# Side-chain changes in a nanobody designed against a YbgC/FadM thioesterase

Target, a YbgC/FadM family acyl-CoA thioesterase from Bacillales: MGSGSVNLEIVVRSTEIDVNGHVNNAKYLEYLEWGREEWYERSGLAYETFLAMGIQTVTVNININYRKECRQGDRLLITTEAERAGSTSYVLKQVIVNQAGERCGDALVTCVAMDAQARTSRPLPEELRRHFPEQS

Starting nanobody (VHH): QVQLVESGGGLVQPGGSLRLSCAASGSVSTIYIMGWYRQAPGEQRESVASMVGGFEPTYADSVKGRFTISRDNAKNTVALQMNSLKPEDTAVYYCHAIADEYNTDKHYWGQGTQVTVSS

Computed backbone of the complex, before any changes:
Amino acid sequence: MGSGSVNLEIVVRSTEIDVNGHVNNAKYLEYLEWGREEWYERSGLAYETFLAMGIQTVTVNININYRKECRQGDRLLITTEAERAGSTSYVLKQVIVNQAGERCGDALVTCVAMDAQARTSRPLPEELRRHFPEQS
Amino acid sequence: QVQLVESGGGLVQPGGSLRLSCAASGSVSTIYIMGWYRQAPGEQRESVASMVGGFEPTYADSVKGRFTISRDNAKNTVALQMNSLKPEDTAVYYCHAIADEYNTDKHYWGQGTQVTVSS
């Protein structure tokens, strides 16, 4: 079923490098987005699934820490796990680790479920909520 | 909380082989590194082999070509195939894992399994 953690492995390409020879900060956000796409897919929550429910998910906040520079040719592990869920919002926890086992970045990404027709937030569908730990 | 359980140690003759296994269980923390350390009597604990995700393993020079680490990420298990064992490989072998907890690396250790290479 949908796990609490999903992995994506990538290789840093030349087109992702800034003039200083490192992956620029904006690309980290792109890596995180790819990781979340993998998490949704592996959780049975592909874009088409949300569309069929009349739901749109919206990223409303990313709190990211930049820990270590990434360079062309680095192999990166991007992990994504279900951190917590509220009534209409949820948080995904993401980490980027390089081939040497060094933490390159980590983030908390807050998303909201929106009713696509009404354009208002709505309670999380059970198909999404069940991937998150129960609140105590 | 991650709990690590090793198995597969024992007594073996020089030139023999052993396969160690380790399974991680517990909370749904993301484990991104798994590997093996060892500690011989009177020595410091040393890294033997490790894997980051599914990437190419890293080995200590003293075991390259003789030991092979493998990992099943779906089951959070790691194994160490130890071939051509020497008396110098005698040690307690510890499973090791690194997971993310509260935006920091958290290190977990198993209880250890004894490997003894002796005539």
């Amino acid at each position: 079923m949908g796990s609490g953690s999903v992995n994506l492995e990538i290789v840093v390409r030349s087109t992702e490098i800034d003039v200083n020879g490192h992956v620029n900060n904006a690309k980290y956000l792109e890596y995180l987005e790819w990781g979340r796409e993998e998490w949704y897919e592996r959780s049975g929550l592909a874009y088409e699934t949300f569309l069929a429910m009349g739901i749109q998910t919206v990223t409303v906040n990313i709190n990211i820490n930049y820990r270590k520079e990434c360079r062309q040719g680095d192999r990166l592990l991007i992990t994504t796990e279900a951190e917590r869920a509220g009534s209409t919002s949820y948080v995904l926890k993401q980490v980027i680790v390089n081939q040497a086992g060094e933490r390159c970045g980590d983030a908390l990404v807050t998303c909201v479920a929106m009713d696509a027709q009404a354009r208002t937030s709505r309670p999380l569908p059970e198909e999404l909520r069940r991937h998150f730990p129960e609140q105590s | 909380q991650v709990q690590l359980v090793e198995s597969g140690g024992g007594l073996v003759q020089p030139g023999g082989s052993l396969r160690l296994s380790c399974a991680a269980s517990g909370s749904v923390s993301t484990i991104y590194i798994m590997g093996w350390y060892r500690q011989a009597p009177g020595e410091q604990r040393e890294s033997v082999a490790s894997m980051v995700g599914g990437f190419e393993p890293t080995y200590a020079d003293s075991v390259k070509g003789r030991f092979t680490i493998s990992r099943d990420n779906a089951k959070n298990t790691v194994a160490l195939q130890m071939n051509s064992l020497k008396p110098e490989d005698t040690a307690v072998y510890y499973c090791h894992a690194i997971a993310d907890e509260y935006n920091t690396d958290k290190h977990y250790w198993g209880q250890g399994t004894q490997v003894t290479v002796s005539s």

The site lay mostly on target strands, where hydrophobic Leu77, Val95, Val97 and Leu108 sat among charged Glu9, Lys93 and Asp106. Loops supplied Arg67, Gln99 and Arg103. Residues are numbered sequentially along each chain, not by an antibody scheme.

All structures and outcomes described here were computed, not measured. Each mutant was compared with the reference, the best design up to that point. Changed residues belong to the nanobody, and their contact partners to the target.

## Thr104Leu

Thr104 in CDR3 made a backbone hydrogen bond to target Arg103. Leucine was predicted to destabilize the complex greatly. The mutant could not be placed reliably, and since leucine can make the same backbone bond, the contacts did not explain the loss.

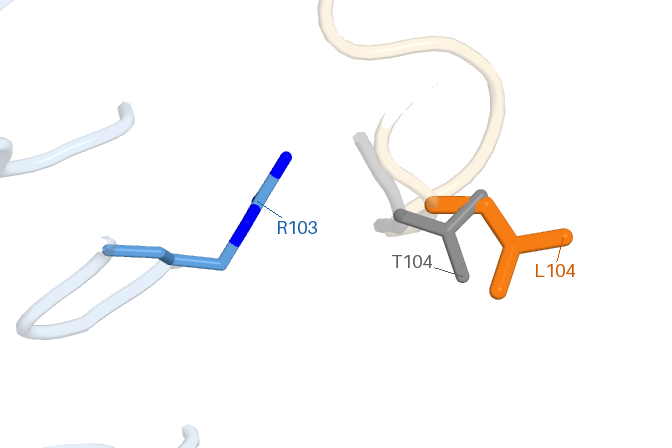
Thr104Leu overlaid on the reference pose, with the old side chain gray, the new one orange and target Arg103 blue. Here and below, any dashes link polar atoms that lie close in one sampled model; the text counts only contacts that most of the models share.

## Val52Gln + Gly54Ser + Asp105Tyr

In CDR2, Val52 brushed target residues 97–101 and the Gly54 backbone hydrogen-bonded to Glu9. In CDR3, Asp105 formed a salt bridge with target Arg103. This mutant was a poorer predicted binder, with an uncertain pose. Losing the aspartate's charge may have contributed, although the changes were not separated.

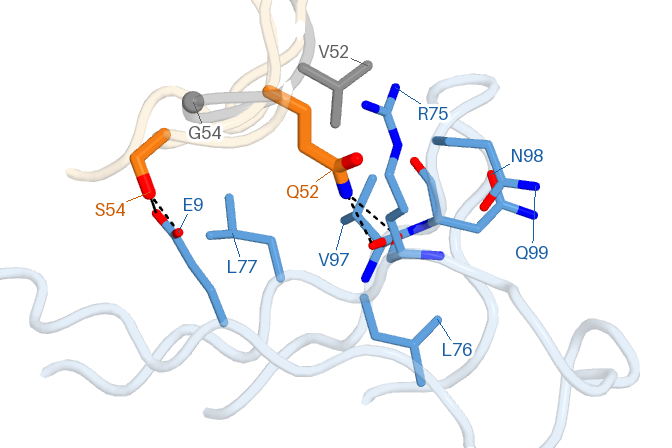
Val52Gln and Gly54Ser near target Glu9, Leu77, Val97 and Gln99.

## Asn103Arg

Asn103 in CDR3 hydrogen-bonded to target Lys93, rested against Asp106 and made a backbone hydrogen bond to Arg67. Arginine was predicted to strengthen binding markedly, and this mutant became the reference.

The Lys93 bond disappeared and the Arg67 bond remained. The arginine formed a salt bridge with Asp106, hydrogen-bonded to the Asn63 side chain and the backbones of Asn63 and Asp106, and lay along Asp106, Ala107 and Leu108. Its length and positively charged, donor-rich tip probably suited this cluster of acceptors.

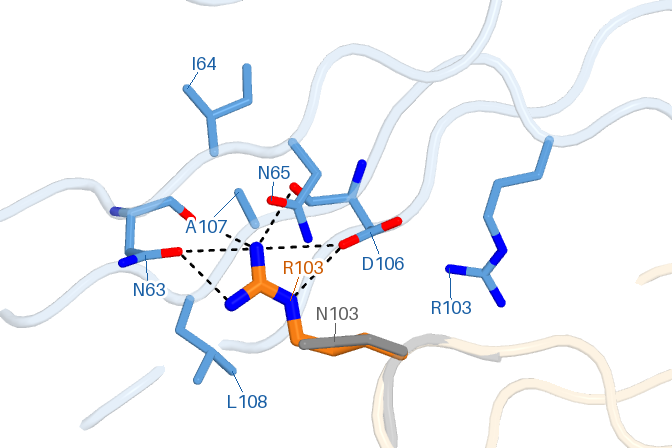
Asn103Arg with target Asn63, Asp106, Ala107 and Leu108.

## Val52Gly + Phe55Tyr + Arg103Ile

Val52 grazed target Leu77 and residues 97–101, while Phe55, also in CDR2, nestled against Glu9, Arg75, Leu76, Leu77 and Gln99. Nanobody Arg103 held the network around Asn63 and Asp106. Together, the changes were expected to hurt severely. No dependable pose emerged. Isoleucine cannot reproduce arginine's polar bonds, but the CDR2 changes may also have mattered.

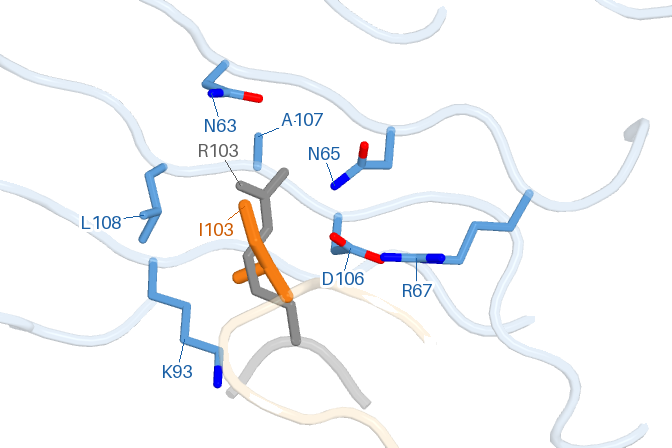
Arg103Ile with target Asn63, Arg67, Lys93 and Asp106.

## Gly53Tyr

Gly53 in CDR2 made only glancing contact with target Glu9 and Leu77. Tyrosine gave a much poorer predicted binder. Its ring lay against Asn7 and Leu77, and nanobody Phe55 gained contact with Asn98, but the Gly54 backbone bond to Glu9 was lost. The added bulk probably shifted the loop, costing more than the new packing returned.

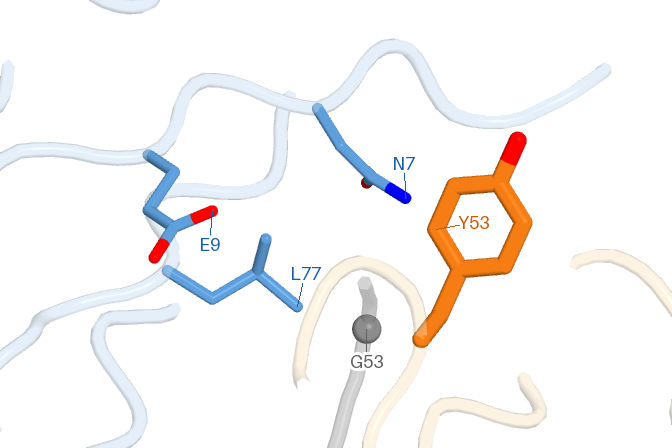
Gly53Tyr beside target Asn7, Glu9 and Leu77.

## Gly53Ile

The same glycine, at the edge of target Glu9 and Leu77, was changed to isoleucine. This was predicted to weaken binding. Isoleucine only skimmed Asn7, Glu9 and Leu77, and although nanobody Arg103 gained packing against Asn63, the Gly54 bond to Glu9 again disappeared. Two different side chains thus broke the same bond, suggesting that the loop depended on glycine's small size or backbone freedom.

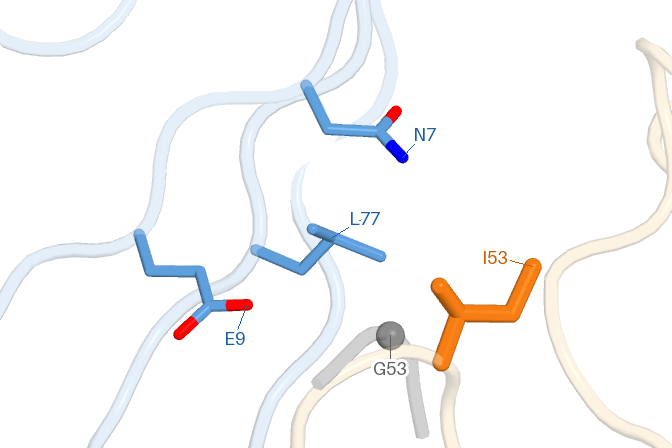
Gly53Ile beside target Asn7, Glu9 and Leu77.

## Val28Ile + Gly53Arg + Arg103Trp

Val28 in CDR1 had no persistent contact, Gly53 bordered target Glu9 and Leu77, and nanobody Arg103 engaged Asn63 and Asp106. The combination was predicted to destabilize the complex strongly. Its pose was unresolved. Both the loss of the glycine and the removal of the salt bridge to Asp106 were plausible causes.

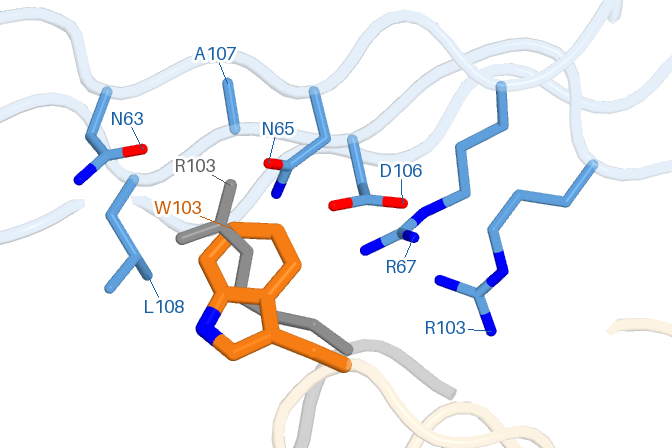
Arg103Trp with target Asn63, Arg67, Asp106 and Leu108.

## Asp100Ser + Thr104Glu + Asp105Val

Asp100 in CDR3 formed salt bridges with target Lys93 and Arg103 and lay against Lys93 and Val95. The Thr104 backbone and Asp105 side chain also held target Arg103. Predicted binding weakened sharply, and no reliable placement was found. Two carboxylates facing a basic patch had been removed, and the new glutamate apparently did not compensate, though no single change could be blamed.

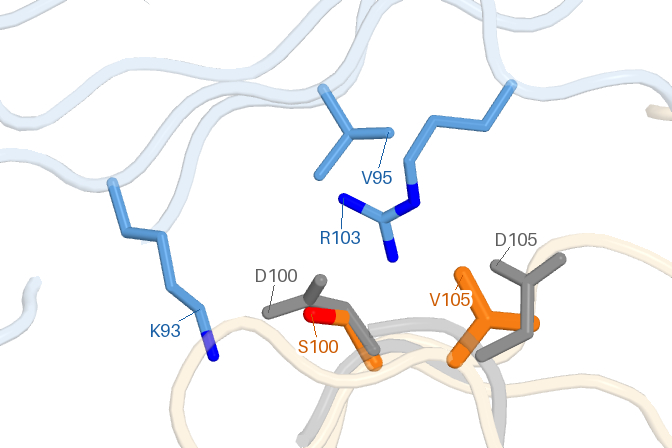
Asp100Ser and Asp105Val overlaid on the reference pose, with target Lys93, Val95 and Arg103.

## Tyr32Ile

Tyr32 in CDR1 rested on target Val97. Isoleucine was expected to hurt considerably. The mutant had no well-defined pose, perhaps because a shorter, branched side chain could not cover the valine as the aromatic ring had.

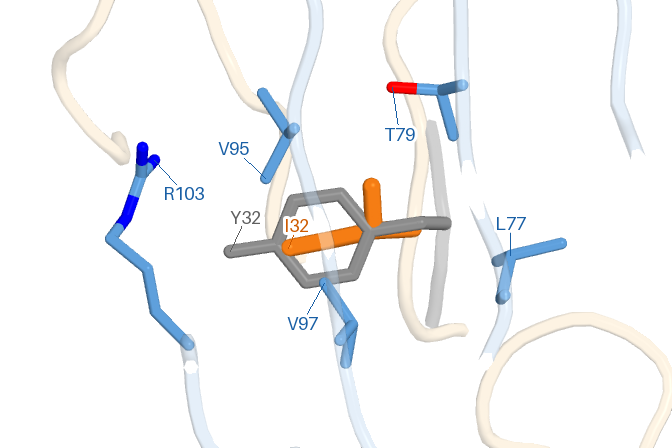
Tyr32Ile overlaid on the reference pose, with target Leu77, Val95, Val97 and Arg103.

## Val28Tyr

Val28 had no lasting partner on the target. Tyrosine left predicted binding essentially unchanged and was not carried forward. It just reached Glu81, while nanobody Arg103 lost its packing against Asp106. Position 28 seemed peripheral enough to accept a ring without benefiting from it.

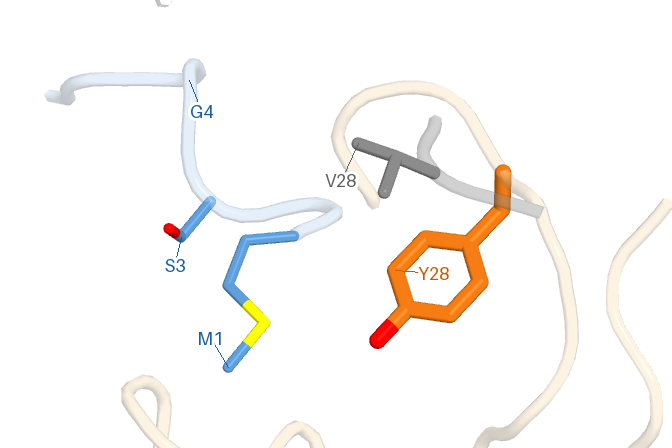
Val28Tyr with target Met1, Ser3 and Gly4.

## Asp105Phe

Asp105 was paired with target Arg103 in a salt bridge. Phenylalanine produced a far poorer predicted binder, which could not be positioned with confidence. A neutral ring probably could not replace the charge pairing, consistent with the earlier combinations carrying tyrosine or valine here.

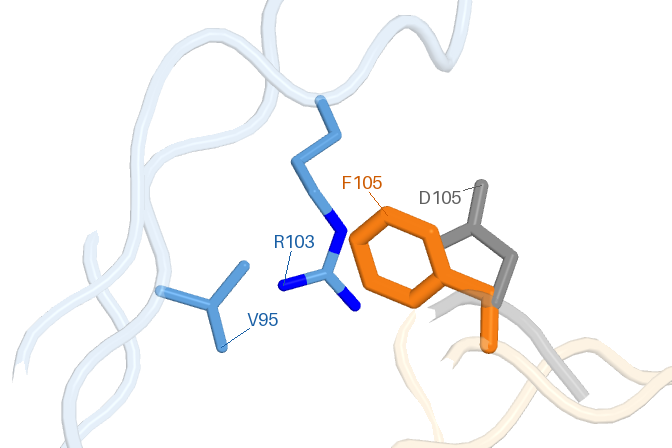
Asp105Phe overlaid on the reference pose, with target Val95 and Arg103.

## Ile33Leu + Gly54Thr + Thr104Arg

Ile33 in CDR1 lay against target Gly101, while Gly54 and Thr104 made backbone hydrogen bonds to target Glu9 and Arg103, respectively. The mutant was predicted to stabilize the complex, and all three changes entered the reference.

Thr54 kept the backbone bond to Glu9 and added a side-chain hydrogen bond and packing there, and nanobody Val52 settled against Leu77. Leu33 only brushed Ala100 and Gly101. Arg104 retained its backbone bond but came close to the like-charged target Arg67. The fuller engagement of Glu9 was a plausible source of the gain, but no mutant isolated it.

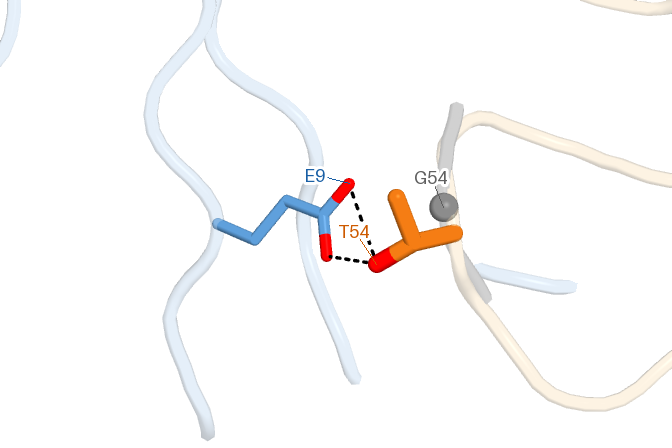
Gly54Thr beside target Glu9.

## Phe55Trp

Phe55 sat against target Glu9, Arg75, Leu76, Leu77 and Gln99. Tryptophan was predicted to weaken binding substantially. It kept the first three partners but exchanged Leu77 and Gln99 for Ile10 and Val11, suggesting that the larger ring did not fit where phenylalanine had.

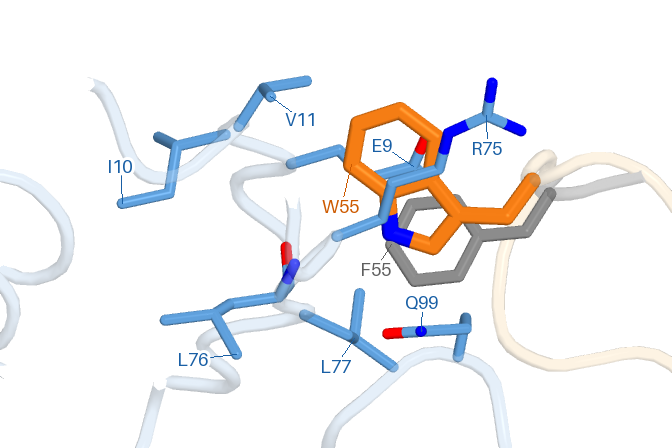
Phe55Trp with target Glu9, Ile10, Val11, Arg75, Leu76, Leu77 and Gln99.

## Ser29Lys + Gly53Arg + Arg104Ile

Ser29 in CDR1 lightly touched target Ser5 and Glu81, Gly53 skirted Glu9 and Leu77, and Arg104 bonded through its backbone to target Arg103 while lying near Arg67. These changes were expected to hurt greatly. The pose was uncertain. Replacing Gly53 had been costly on its own, but the other changes could have added to the loss.

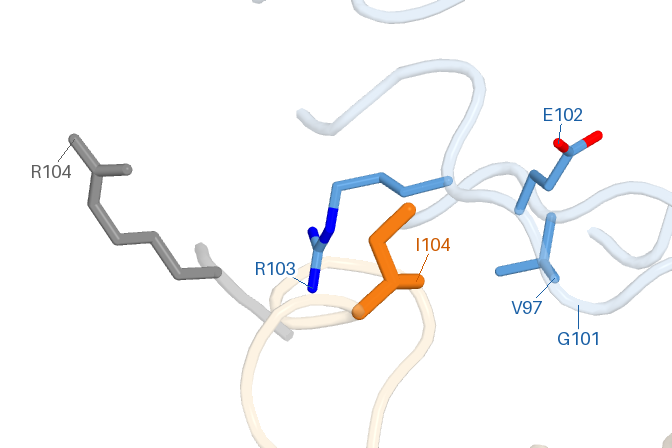
Arg104Ile overlaid on the reference pose, with target Val97, Gly101, Glu102 and Arg103.

## Arg104Pro

Arg104, close to target Arg67, made a backbone hydrogen bond to target Arg103. Proline was predicted to destabilize the complex severely. It made no stable contact, and the disturbance spread: nanobody Arg103 lost its hydrogen bonds to Asn63, and Asp100 left Val95 and approached the like-charged Glu81, while Tyr32 gained contact with Val95. Proline lacks an amide hydrogen and restricts the backbone, so it probably reshaped CDR3.

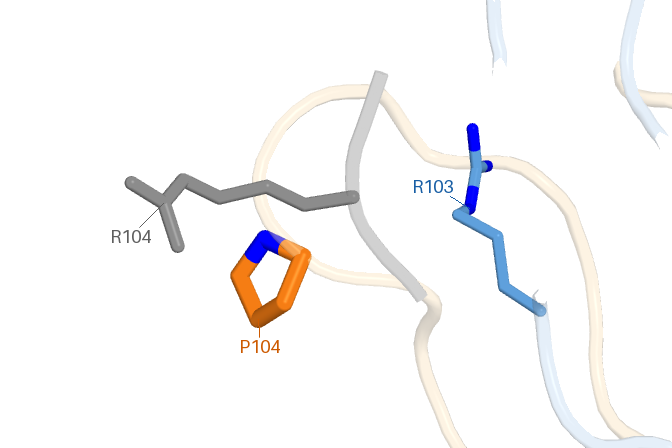
Arg104Pro beside target Arg103.

## Phe55Asp

The Phe55 ring covered target Glu9, residues 75–77 and Gln99. With aspartate, the nanobody was a much poorer predicted binder and had no trustworthy pose. The change likely removed hydrophobic packing while placing a negative charge near Glu9.

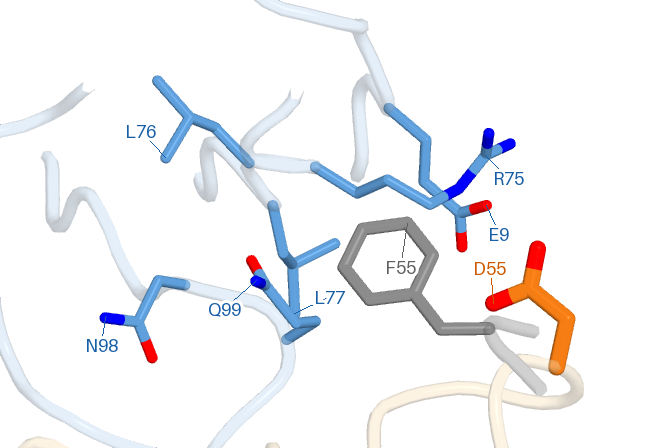
Phe55Asp overlaid on the reference pose, with target Glu9, Arg75, Leu77 and Gln99.

## Arg103Asn

Nanobody Arg103, which bonded to target Asn63, Arg67 and Asp106 and lay along residues 106–108, was returned to asparagine. The reversion was predicted to weaken binding greatly. Only the backbone bond to Arg67 survived, supporting the inference that arginine's side-chain network had produced the earlier gain.

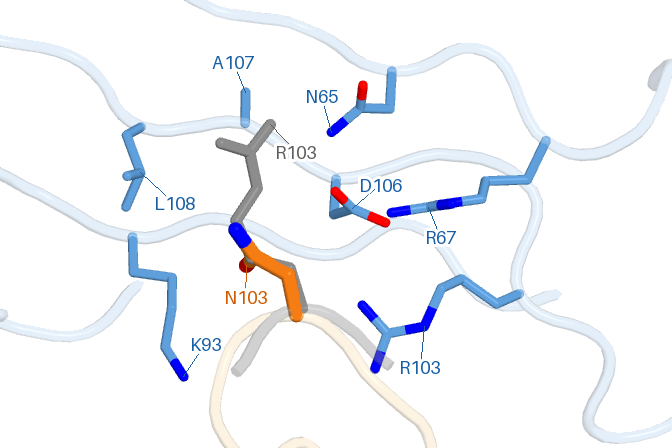
Arg103Asn with target Arg67, Lys93, Asp106 and Leu108.

## Ile33Leu + Gly54Thr + Asn103Arg + Thr104Arg

Best design overall: QVQLVESGGGLVQPGGSLRLSCAASGSVSTIYLMGWYRQAPGEQRESVASMVGTFEPTYADSVKGRFTISRDNAKNTVALQMNSLKPEDTAVYYCHAIADEYRRDKHYWGQGTQVTVSS

With these four changes, the nanobody was a far better predicted binder than the starting design, and its interface was modelled with confidence.

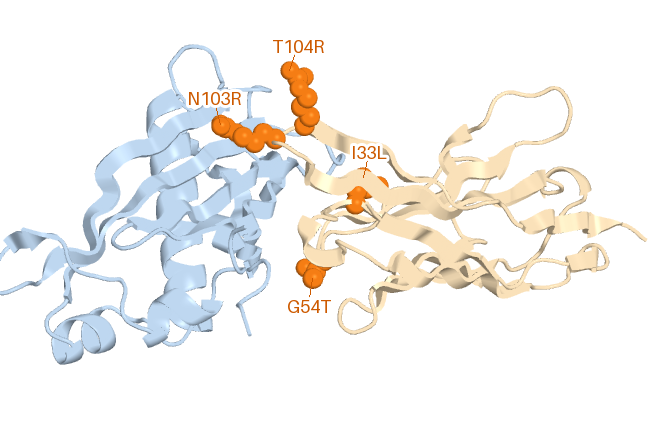
The final complex, with the target pale blue, the nanobody pale orange and side chains differing from the start as orange spheres.

## What the predictions favored

In CDR3, the predictions most clearly favored arginine at position 103, reaching target Asn63 and Asp106. They also favored aspartates at 100 and 105, facing the basic patch of target Lys93 and Arg103, although Asp100 was never changed alone. Position 104 contributed a backbone bond and accommodated threonine or arginine, whereas leucine and proline were disfavored.

Elsewhere, the preferred nanobody had tyrosine at 32 over target Val97, phenylalanine at 55 against target residues 75–77, and glycine at 53, which appeared to preserve the neighboring backbone bond to target Glu9. Threonine at 54 added contacts with Glu9, but was favored only as part of a combination. The predictions argued against adding bulk at 53, replacing the ring at 32 with isoleucine, putting a larger ring or an acid at 55, and trading the CDR3 salt bridges for neutral side chains.